# A helical minibinder against an acidic and nonpolar porin surface

A surface that mixes acidic and nonpolar side chains poses a double problem. Covering the nonpolar groups is favorable, but covering a carboxylate strips away its water, a cost that must be repaid with a salt bridge or hydrogen bond. A 72-residue minibinder faced such a surface on a porin family outer membrane protein from Alcanivoracaceae.

Target sequence, possibly a single domain: MLLTWGGMPAFAAADQISYSHLEAGYQRMTGDGSFDGYFFRGAFQVTDSIYLAAGYDELEDSGVSQEVMTLRAGLAVPLQDGLDAYGELGLVRAEVAASVPGLGTFSEKETGYQLEAGARMAMASRHELRGFLRSVDVDGYDETFLGAQGVLHVAPRVGLLAGVSRLFDASEFLFELGVRVNF

Starting binder: EKLTPEQMKALIRELFDRKLAAAEAADGDEGRRRGRRRRRFLAFFMKSAPEELAKHGSEDDAEAFVDHILGR

Folding the sequences together gives this model.
């Protein structure tokens, strides 16, 4: 069966879930001072089911900072039209730094891994929703997040992104606000 | 009054634990939340910070470092 609508979906008619995109924005973690910062992420679909992704994010408060870089491979499995289950496995590199007045700058880098599983859904003609569990292990410190993300497309390839995730065993929430560009 | 790297490490751990316990006693749930991420940061820094701080050598240096990690 040949496709009959002839081109890319307009933002009003999108039924597709994007695995090829760039995202950038602002993030803030509550419950531990005023850590905030930026993120930049990209993903590229390699086959119908497999994609690669990379990410960078940072959080900073009062001269103490954390930077995290990831490289991930993902698998997407369609459950029905407009709904995918997915999983990711990733390598993680984290750097923490502190600049202490009079004493200088201290920094350490460590590597680890993350696992993520969840679902993505295309809703109405313009929205993409995502829910997930993510487990991150760096240097023996394990954190698990439950999260959700939404994208509202305001143009054919451009969306506004908002997200929230929560650490298990803590009252810490990470909020995200940004822009997505699909390609 | 210089401290050896081992003395500095022990001092940093004692100061951190004491100040974190005091914050937890004073602030309840907020103090507990503050300590979780800060404890992880300290664990990373303890790989090299005690040796570096021992070059300066004082207990005041250790306290300044700990206070900064705790966001004070």

In the starting model, the binder's third helix lay across the target's strands and loops. Binder R37, R38, R40 and K47 paired with carboxylates, while binder F41, F44 and F45 gathered around target V96. The fourth helix met the target between S99 and F106.

Every structure and every change in binding described here was a prediction, not a measurement. Each variant was made from the best design so far and compared with it, and edited positions always belong to the binder.

## F to Y at position 44

This variant's predicted binding paralleled that of the starting design. In the third helix, F44 had rested against target V96, E110, V138 and D139. Tyrosine, which adds a hydroxyl to the ring, kept V96 and exchanged the others for target Y141, apparently an even trade. The edit was not kept.

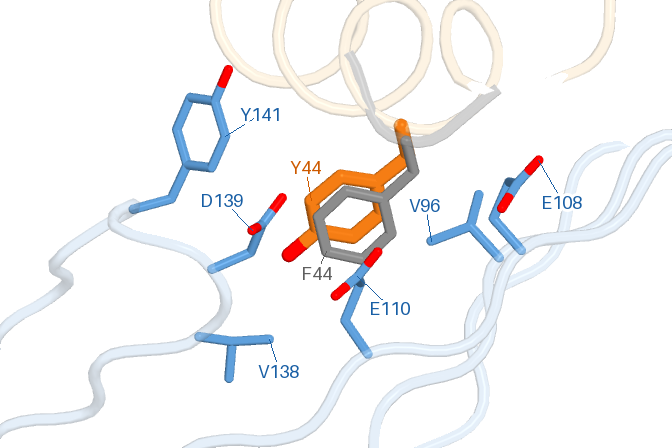
F to Y at position 44 near target V96, E110 and Y141, with the old side chain gray, the new one orange and target residues blue. In every panel, a dashed line is a polar contact in that particular model; some don't hold up in repeat predictions, and the text doesn't count them.

## F to L at position 41, F to Y at position 44 and S to E at position 48

In brief, the prediction was far worse. Binder F41 had nestled among target F35, V64, Q66 and V96, and binder S48 had hydrogen-bonded to target E108. The variant could not be placed reliably on the target. Losing the ring at 41 or bringing a carboxylate up to E108 may have hurt, but neither edit was tested alone. All three were dropped.

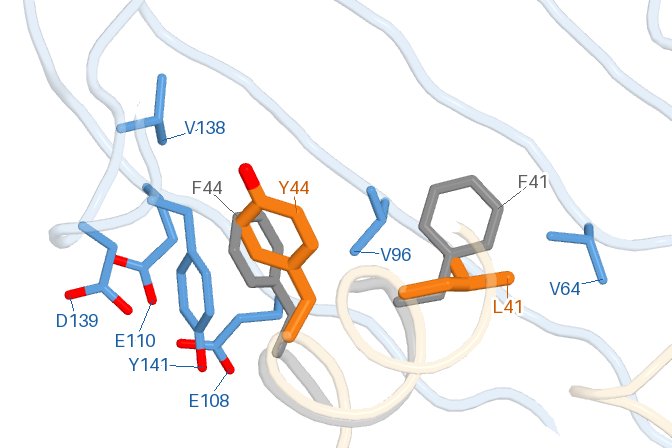
F to L at position 41 and F to Y at position 44, with target V64, V96, E108 and Y141.

## R to H at position 40

This variant was predicted to bind the target about as well. Binder R40 had lain against target Y141 and formed a salt bridge with target E143. The shorter, mostly neutral histidine touched E143 and hydrogen-bonded to it, suggesting that a full charge was dispensable here. Arginine stayed.

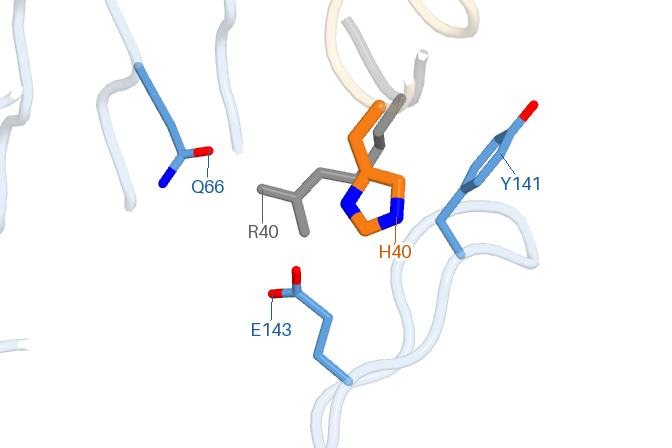
R to H at position 40, with target Q66, Y141 and E143.

## F to L at position 45

Once this edit was made, the modelled interaction was strengthened. Phenylalanine had contacted target V96, A97, A98 and F106. Leucine kept V96 and F106, left the alanines and reached target S107, while binder F44 gained target A94. A smaller, more flexible nonpolar side chain may have let the helix settle more comfortably on the strands. L45 was carried forward.

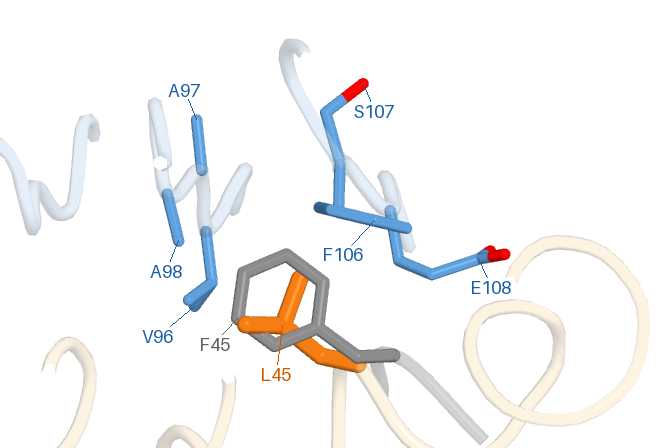
F to L at position 45, with target V96, A97, A98, F106 and S107.

## L to V at position 45

The valine variant's predicted binding fell far below that of the best design so far. Leucine had spanned target V96, F106 and S107, whereas valine yielded no dependable model of the complex. Valine is shorter and branches next to the backbone, so it may have both fallen short of this patch and strained the helix. Leucine was retained.

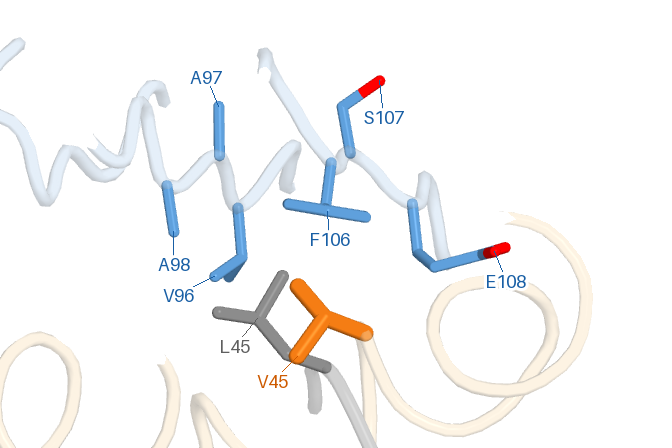
L to V at position 45, with target V96, F106 and S107.

## R to F at position 40

In a word, the computed effect was neutral. Phenylalanine gave up the salt bridge to target E143, stayed against target Y141 and reached target V96. Elsewhere, binder R37 gained a hydrogen bond to target Q66, and binder R36 left target A170. The new contacts plausibly offset the lost ion pair. The edit was not adopted.

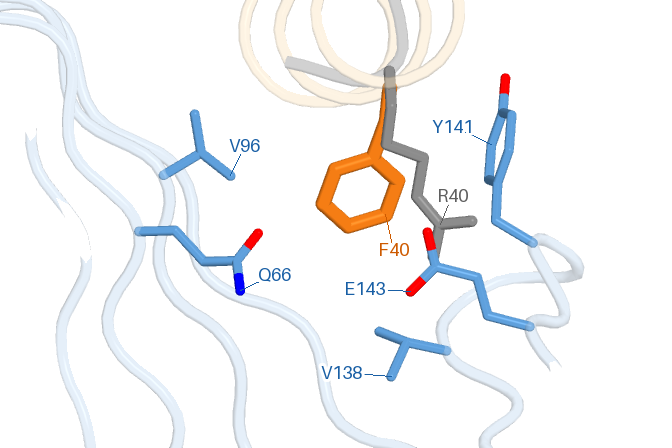
R to F at position 40, with target Q66, V96, Y141 and E143.

## F to A at position 44

The alanine variant was predicted to bind about as well as the best design so far. The ring had covered target A94, V96, E108, E110 and V138, while the methyl group reached only V96. Perhaps the benefit of burying the ring had been cancelled by the cost of shielding carboxylates from water. F44 remained, although its broad footprint seemed to contribute little.

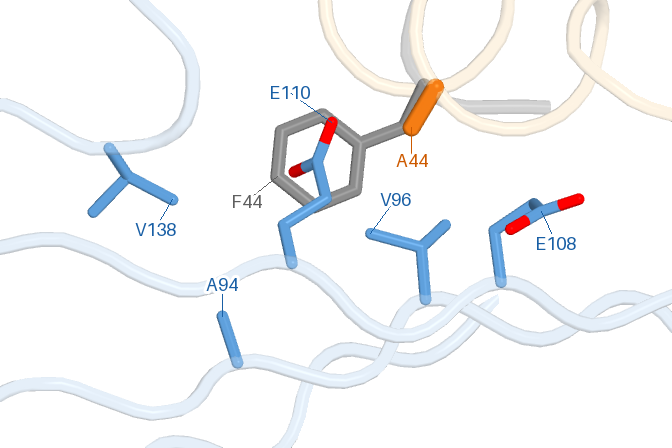
F to A at position 44, with target A94, V96, E108, E110 and V138.

## S to K at position 48

With lysine in place, the predicted interaction was preserved. Serine's hydrogen bond to target E108 gave way to simple contact with that residue. No salt bridge appeared, a reminder that neighboring opposite charges need not pair. Serine was kept.

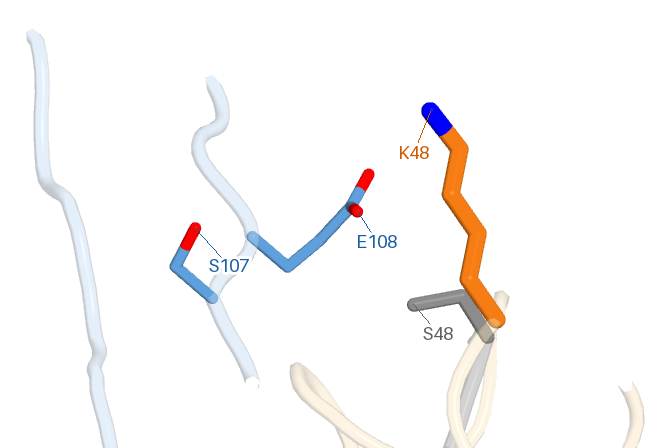
S to K at position 48, with target S107 and E108.

## L to D at position 45

In predicted binding, this variant underperformed the best design so far by a wide margin. Its position on the target was uncertain, so no new contacts could be assigned. Aspartate would have put a charge where leucine met target V96 and F106, close to the acidic target E108. Lost nonpolar contact and repulsion were both likely penalties, and the edit was discarded.

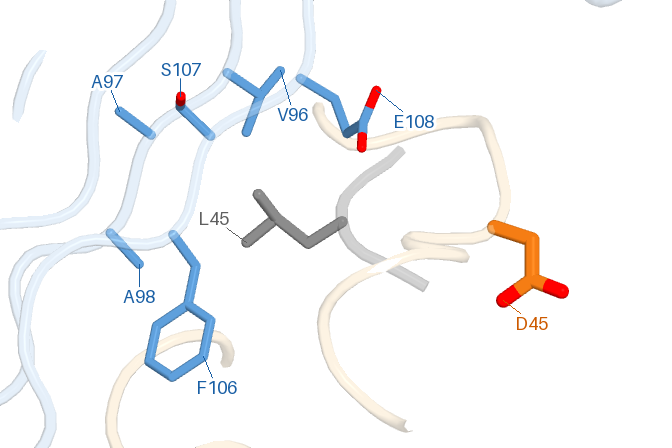
L to D at position 45, overlaid on the earlier design's pose, with target V96, F106 and E108.

## R to N at position 37

The one-word summary of this prediction was worse. Binder R37 had stretched along target M29, D32 and F35 and formed salt bridges with target E143 and E172. Asparagine touched only D32, and binder R36 lost target A170. The site appeared to use both the length and the charge of arginine, neither of which a short amide supplies. R37 stayed.

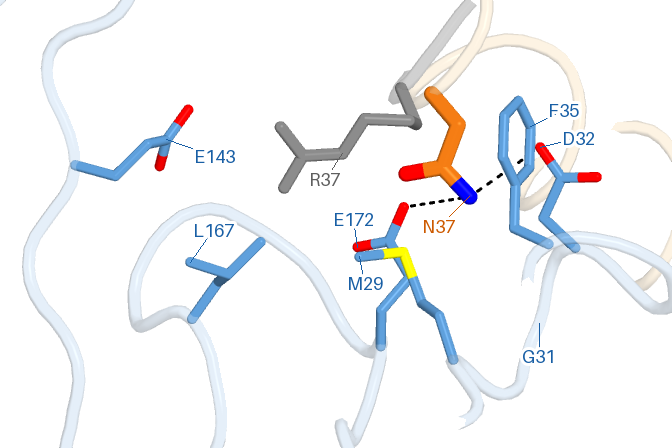
R to N at position 37, with target M29, D32, F35, E143 and E172.

## F to R at position 41

This variant was predicted to bind the target less well. Arginine kept phenylalanine's contacts with target F35, Q66 and V96, lost target V64, and added a salt bridge to target D32 and a hydrogen bond to Q66. However, binder R37 lost its bridge to target E143, and binder R38 parted from target D61 and F35. Another positive charge may have disturbed arginines that were already well placed. The edit was rejected.

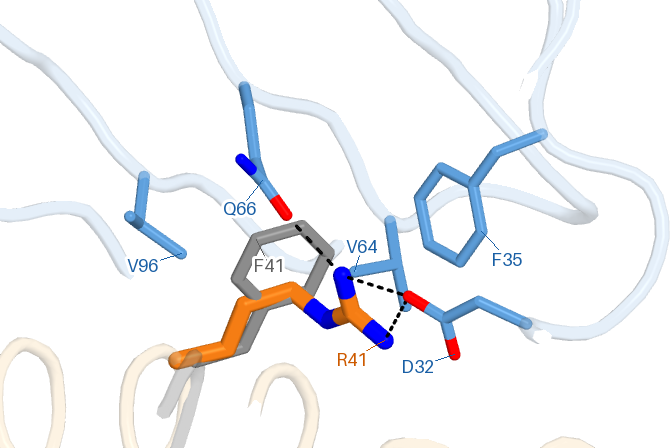
F to R at position 41, with target D32, F35, V64, Q66 and V96.

## R to D at position 38

Once this charge was reversed, the modelled interaction was severely undermined. Binder R38 had bridged target D32 and D61 while leaning on target F35. Aspartate made no lasting contact, probably because those same carboxylates repelled it. Binder R37 also slipped from target M29 and D32, and binder R36 from target A170. A new hydrogen bond from binder R33 to target S171 evidently did not compensate, and R38 was retained.

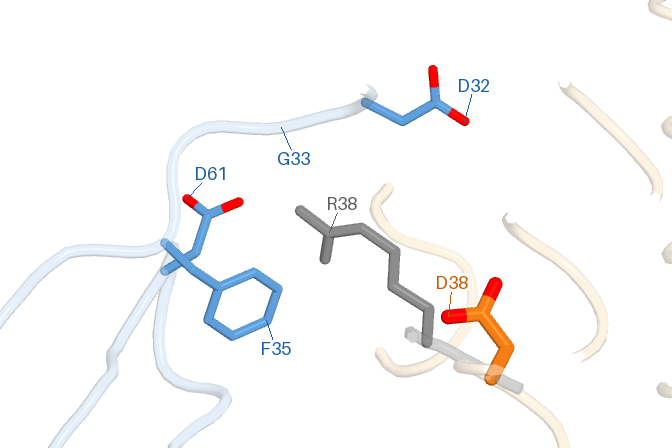
R to D at position 38, with target D32, G33, F35 and D61.

## R to I at position 36, R to S at position 38 and H to F at position 68

This variant's computed binding underperformed that of the best design so far. I36 touched target A170 as arginine had, but S38 found no steady partner, and binder R37 lost target M29, D32 and E143. In the fourth helix, F68 traded histidine's backbone hydrogen bonds for a seat against target V64, V100 and P101. Binder R34 picked up a salt bridge to target D32, and binder R72 reached V64. Losing R38 was a plausible cause of the decline, although the edits could not be separated. None was kept.

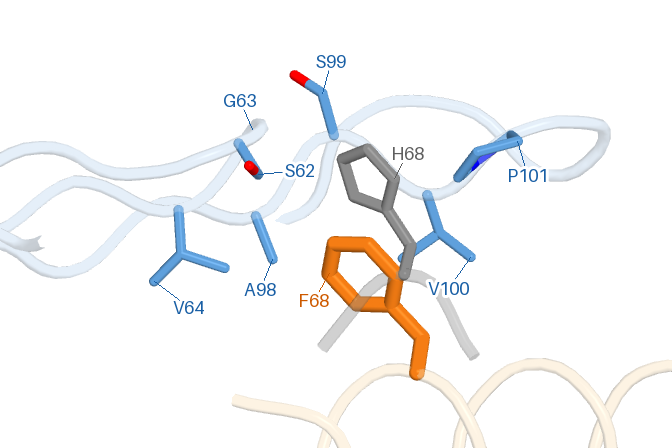
H to F at position 68, with target S62, V64, S99, V100 and P101.

## H to V at position 68

Put in a word, the prediction was better. Histidine had hydrogen-bonded to the backbone of target S62 and S99 and lain against S99 and V100. Valine sat against target G63 and V100, and binder F65 now reached V100 too. Hydrogen bonds that merely replace bonds to water often gain little, so a compact nonpolar cluster may have been worth more. V68 joined L45 in the best design so far.

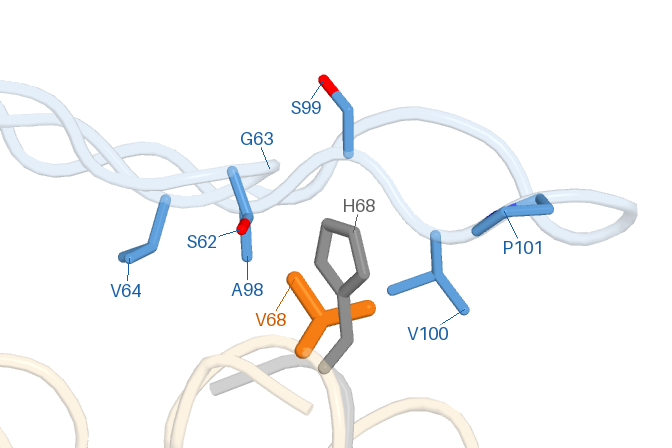
H to V at position 68, with target S62, G63, S99 and V100.

## F to Y at position 65

The tyrosine variant was expected to bind the target worse. Either ring at this fourth-helix position contacted target V100 and F106, while binder F44 shifted from target A94 to D139. The contacts did not clearly explain the loss, though a hydroxyl may have been costly in such nonpolar surroundings. F65 stayed.

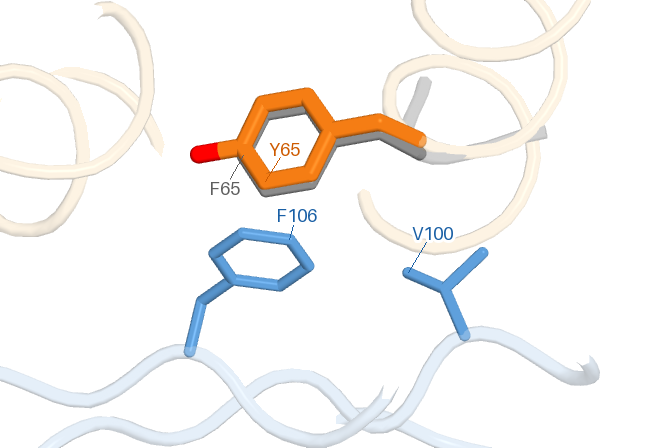
F to Y at position 65, with target V100 and F106.

## S to Y at position 48

With this edit, the predicted interaction was weakened. Tyrosine touched target E108 without serine's hydrogen bond, and binder R37 lost its salt bridge to target E143. Lysine had given up the same hydrogen bond without penalty, so the trouble may have been a bulky ring with no compensating charge. The edit was dropped.

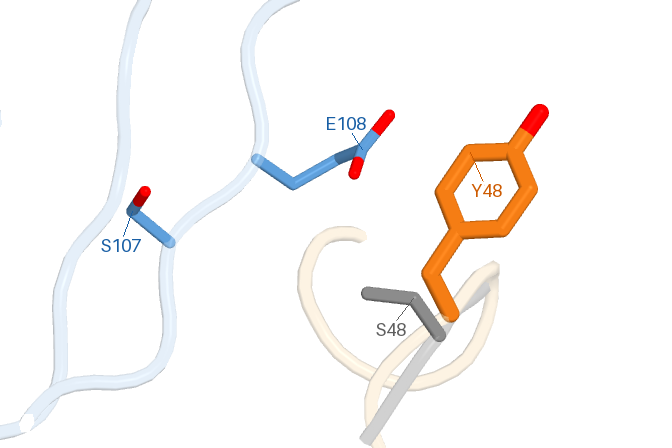
S to Y at position 48, with target S107 and E108.

## R to Y at position 36, F to Y at position 41 and F to M at position 44

This variant outperformed the best design so far in predicted binding. Binder R36 had offered only a backbone hydrogen bond to target D32, whereas Y36 lay against target E143, L167 and A170 and hydrogen-bonded to E143. Y41 preserved the ring's contacts with target F35, V64, Q66 and V96 and added a hydrogen bond to Q66. Flexible M44 kept target V96, E108 and E110 and exchanged A94 for K109.

Nearby, binder R40 gained a hydrogen bond to the backbone of target V138, and binder L45 lost target F106. Tyrosine's combination of ring and hydroxyl may have suited this mixed surface, but no single edit could be credited. All three were carried forward.

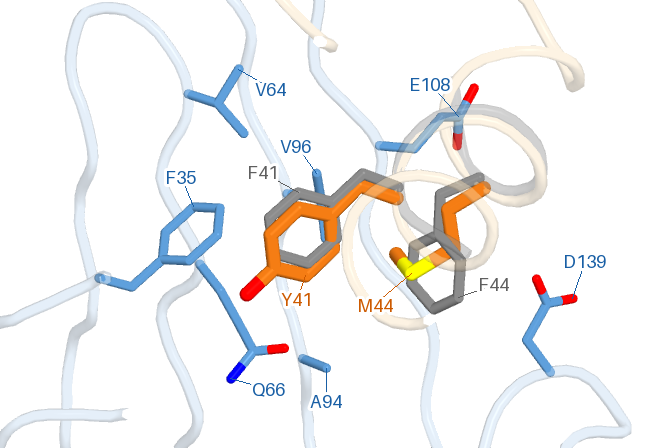
F to Y at position 41 and F to M at position 44, with target F35, V64, Q66, V96 and E108.

## The final design

That last variant was the best overall, with a confidently modelled interface and far better predicted binding than the start. It carried R to Y at position 36, F to Y at position 41, F to M at position 44, F to L at position 45 and H to V at position 68.

Final binder: EKLTPEQMKALIRELFDRKLAAAEAADGDEGRRRGYRRRRYLAMLMKSAPEELAKHGSEDDAEAFVDVILGR

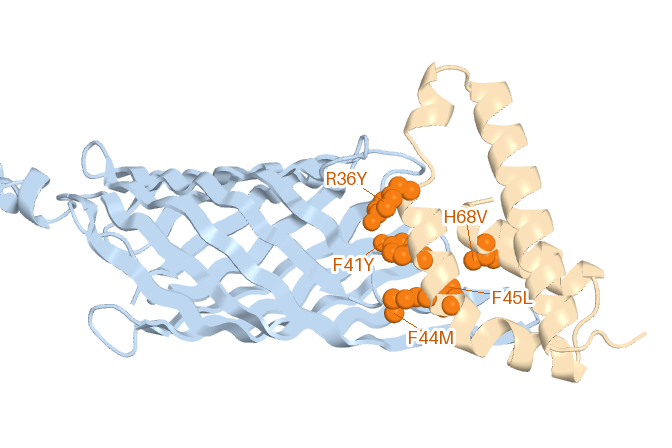
The final complex, with the target pale blue, the binder pale orange and side chains that differ from the start as orange spheres.

## What this target wanted from a binder

The predictions favored arginine at binder positions 37 and 38, the former pairing with target E143 and E172 and the latter with target D32 and D61. Around target V96 they favored an aromatic ring at binder position 41 and leucine at 45. Against target V100 they preferred phenylalanine at binder position 65 and a compact valine at 68. Hydrogen-bonding tyrosines at 36 and 41 were favored as a set with methionine at 44. Positions 40 and 44 tolerated quite different side chains, and 48 accepted serine or lysine.

The predictions argued against removing or reversing the charges at 37 and 38, adding an arginine at 41, placing valine or aspartate at 45, and introducing tyrosine at 48 or 65. Overall, they favored positive charge where it could reach the target's clustered carboxylates, and nonpolar side chains whose shapes fitted the patches alongside.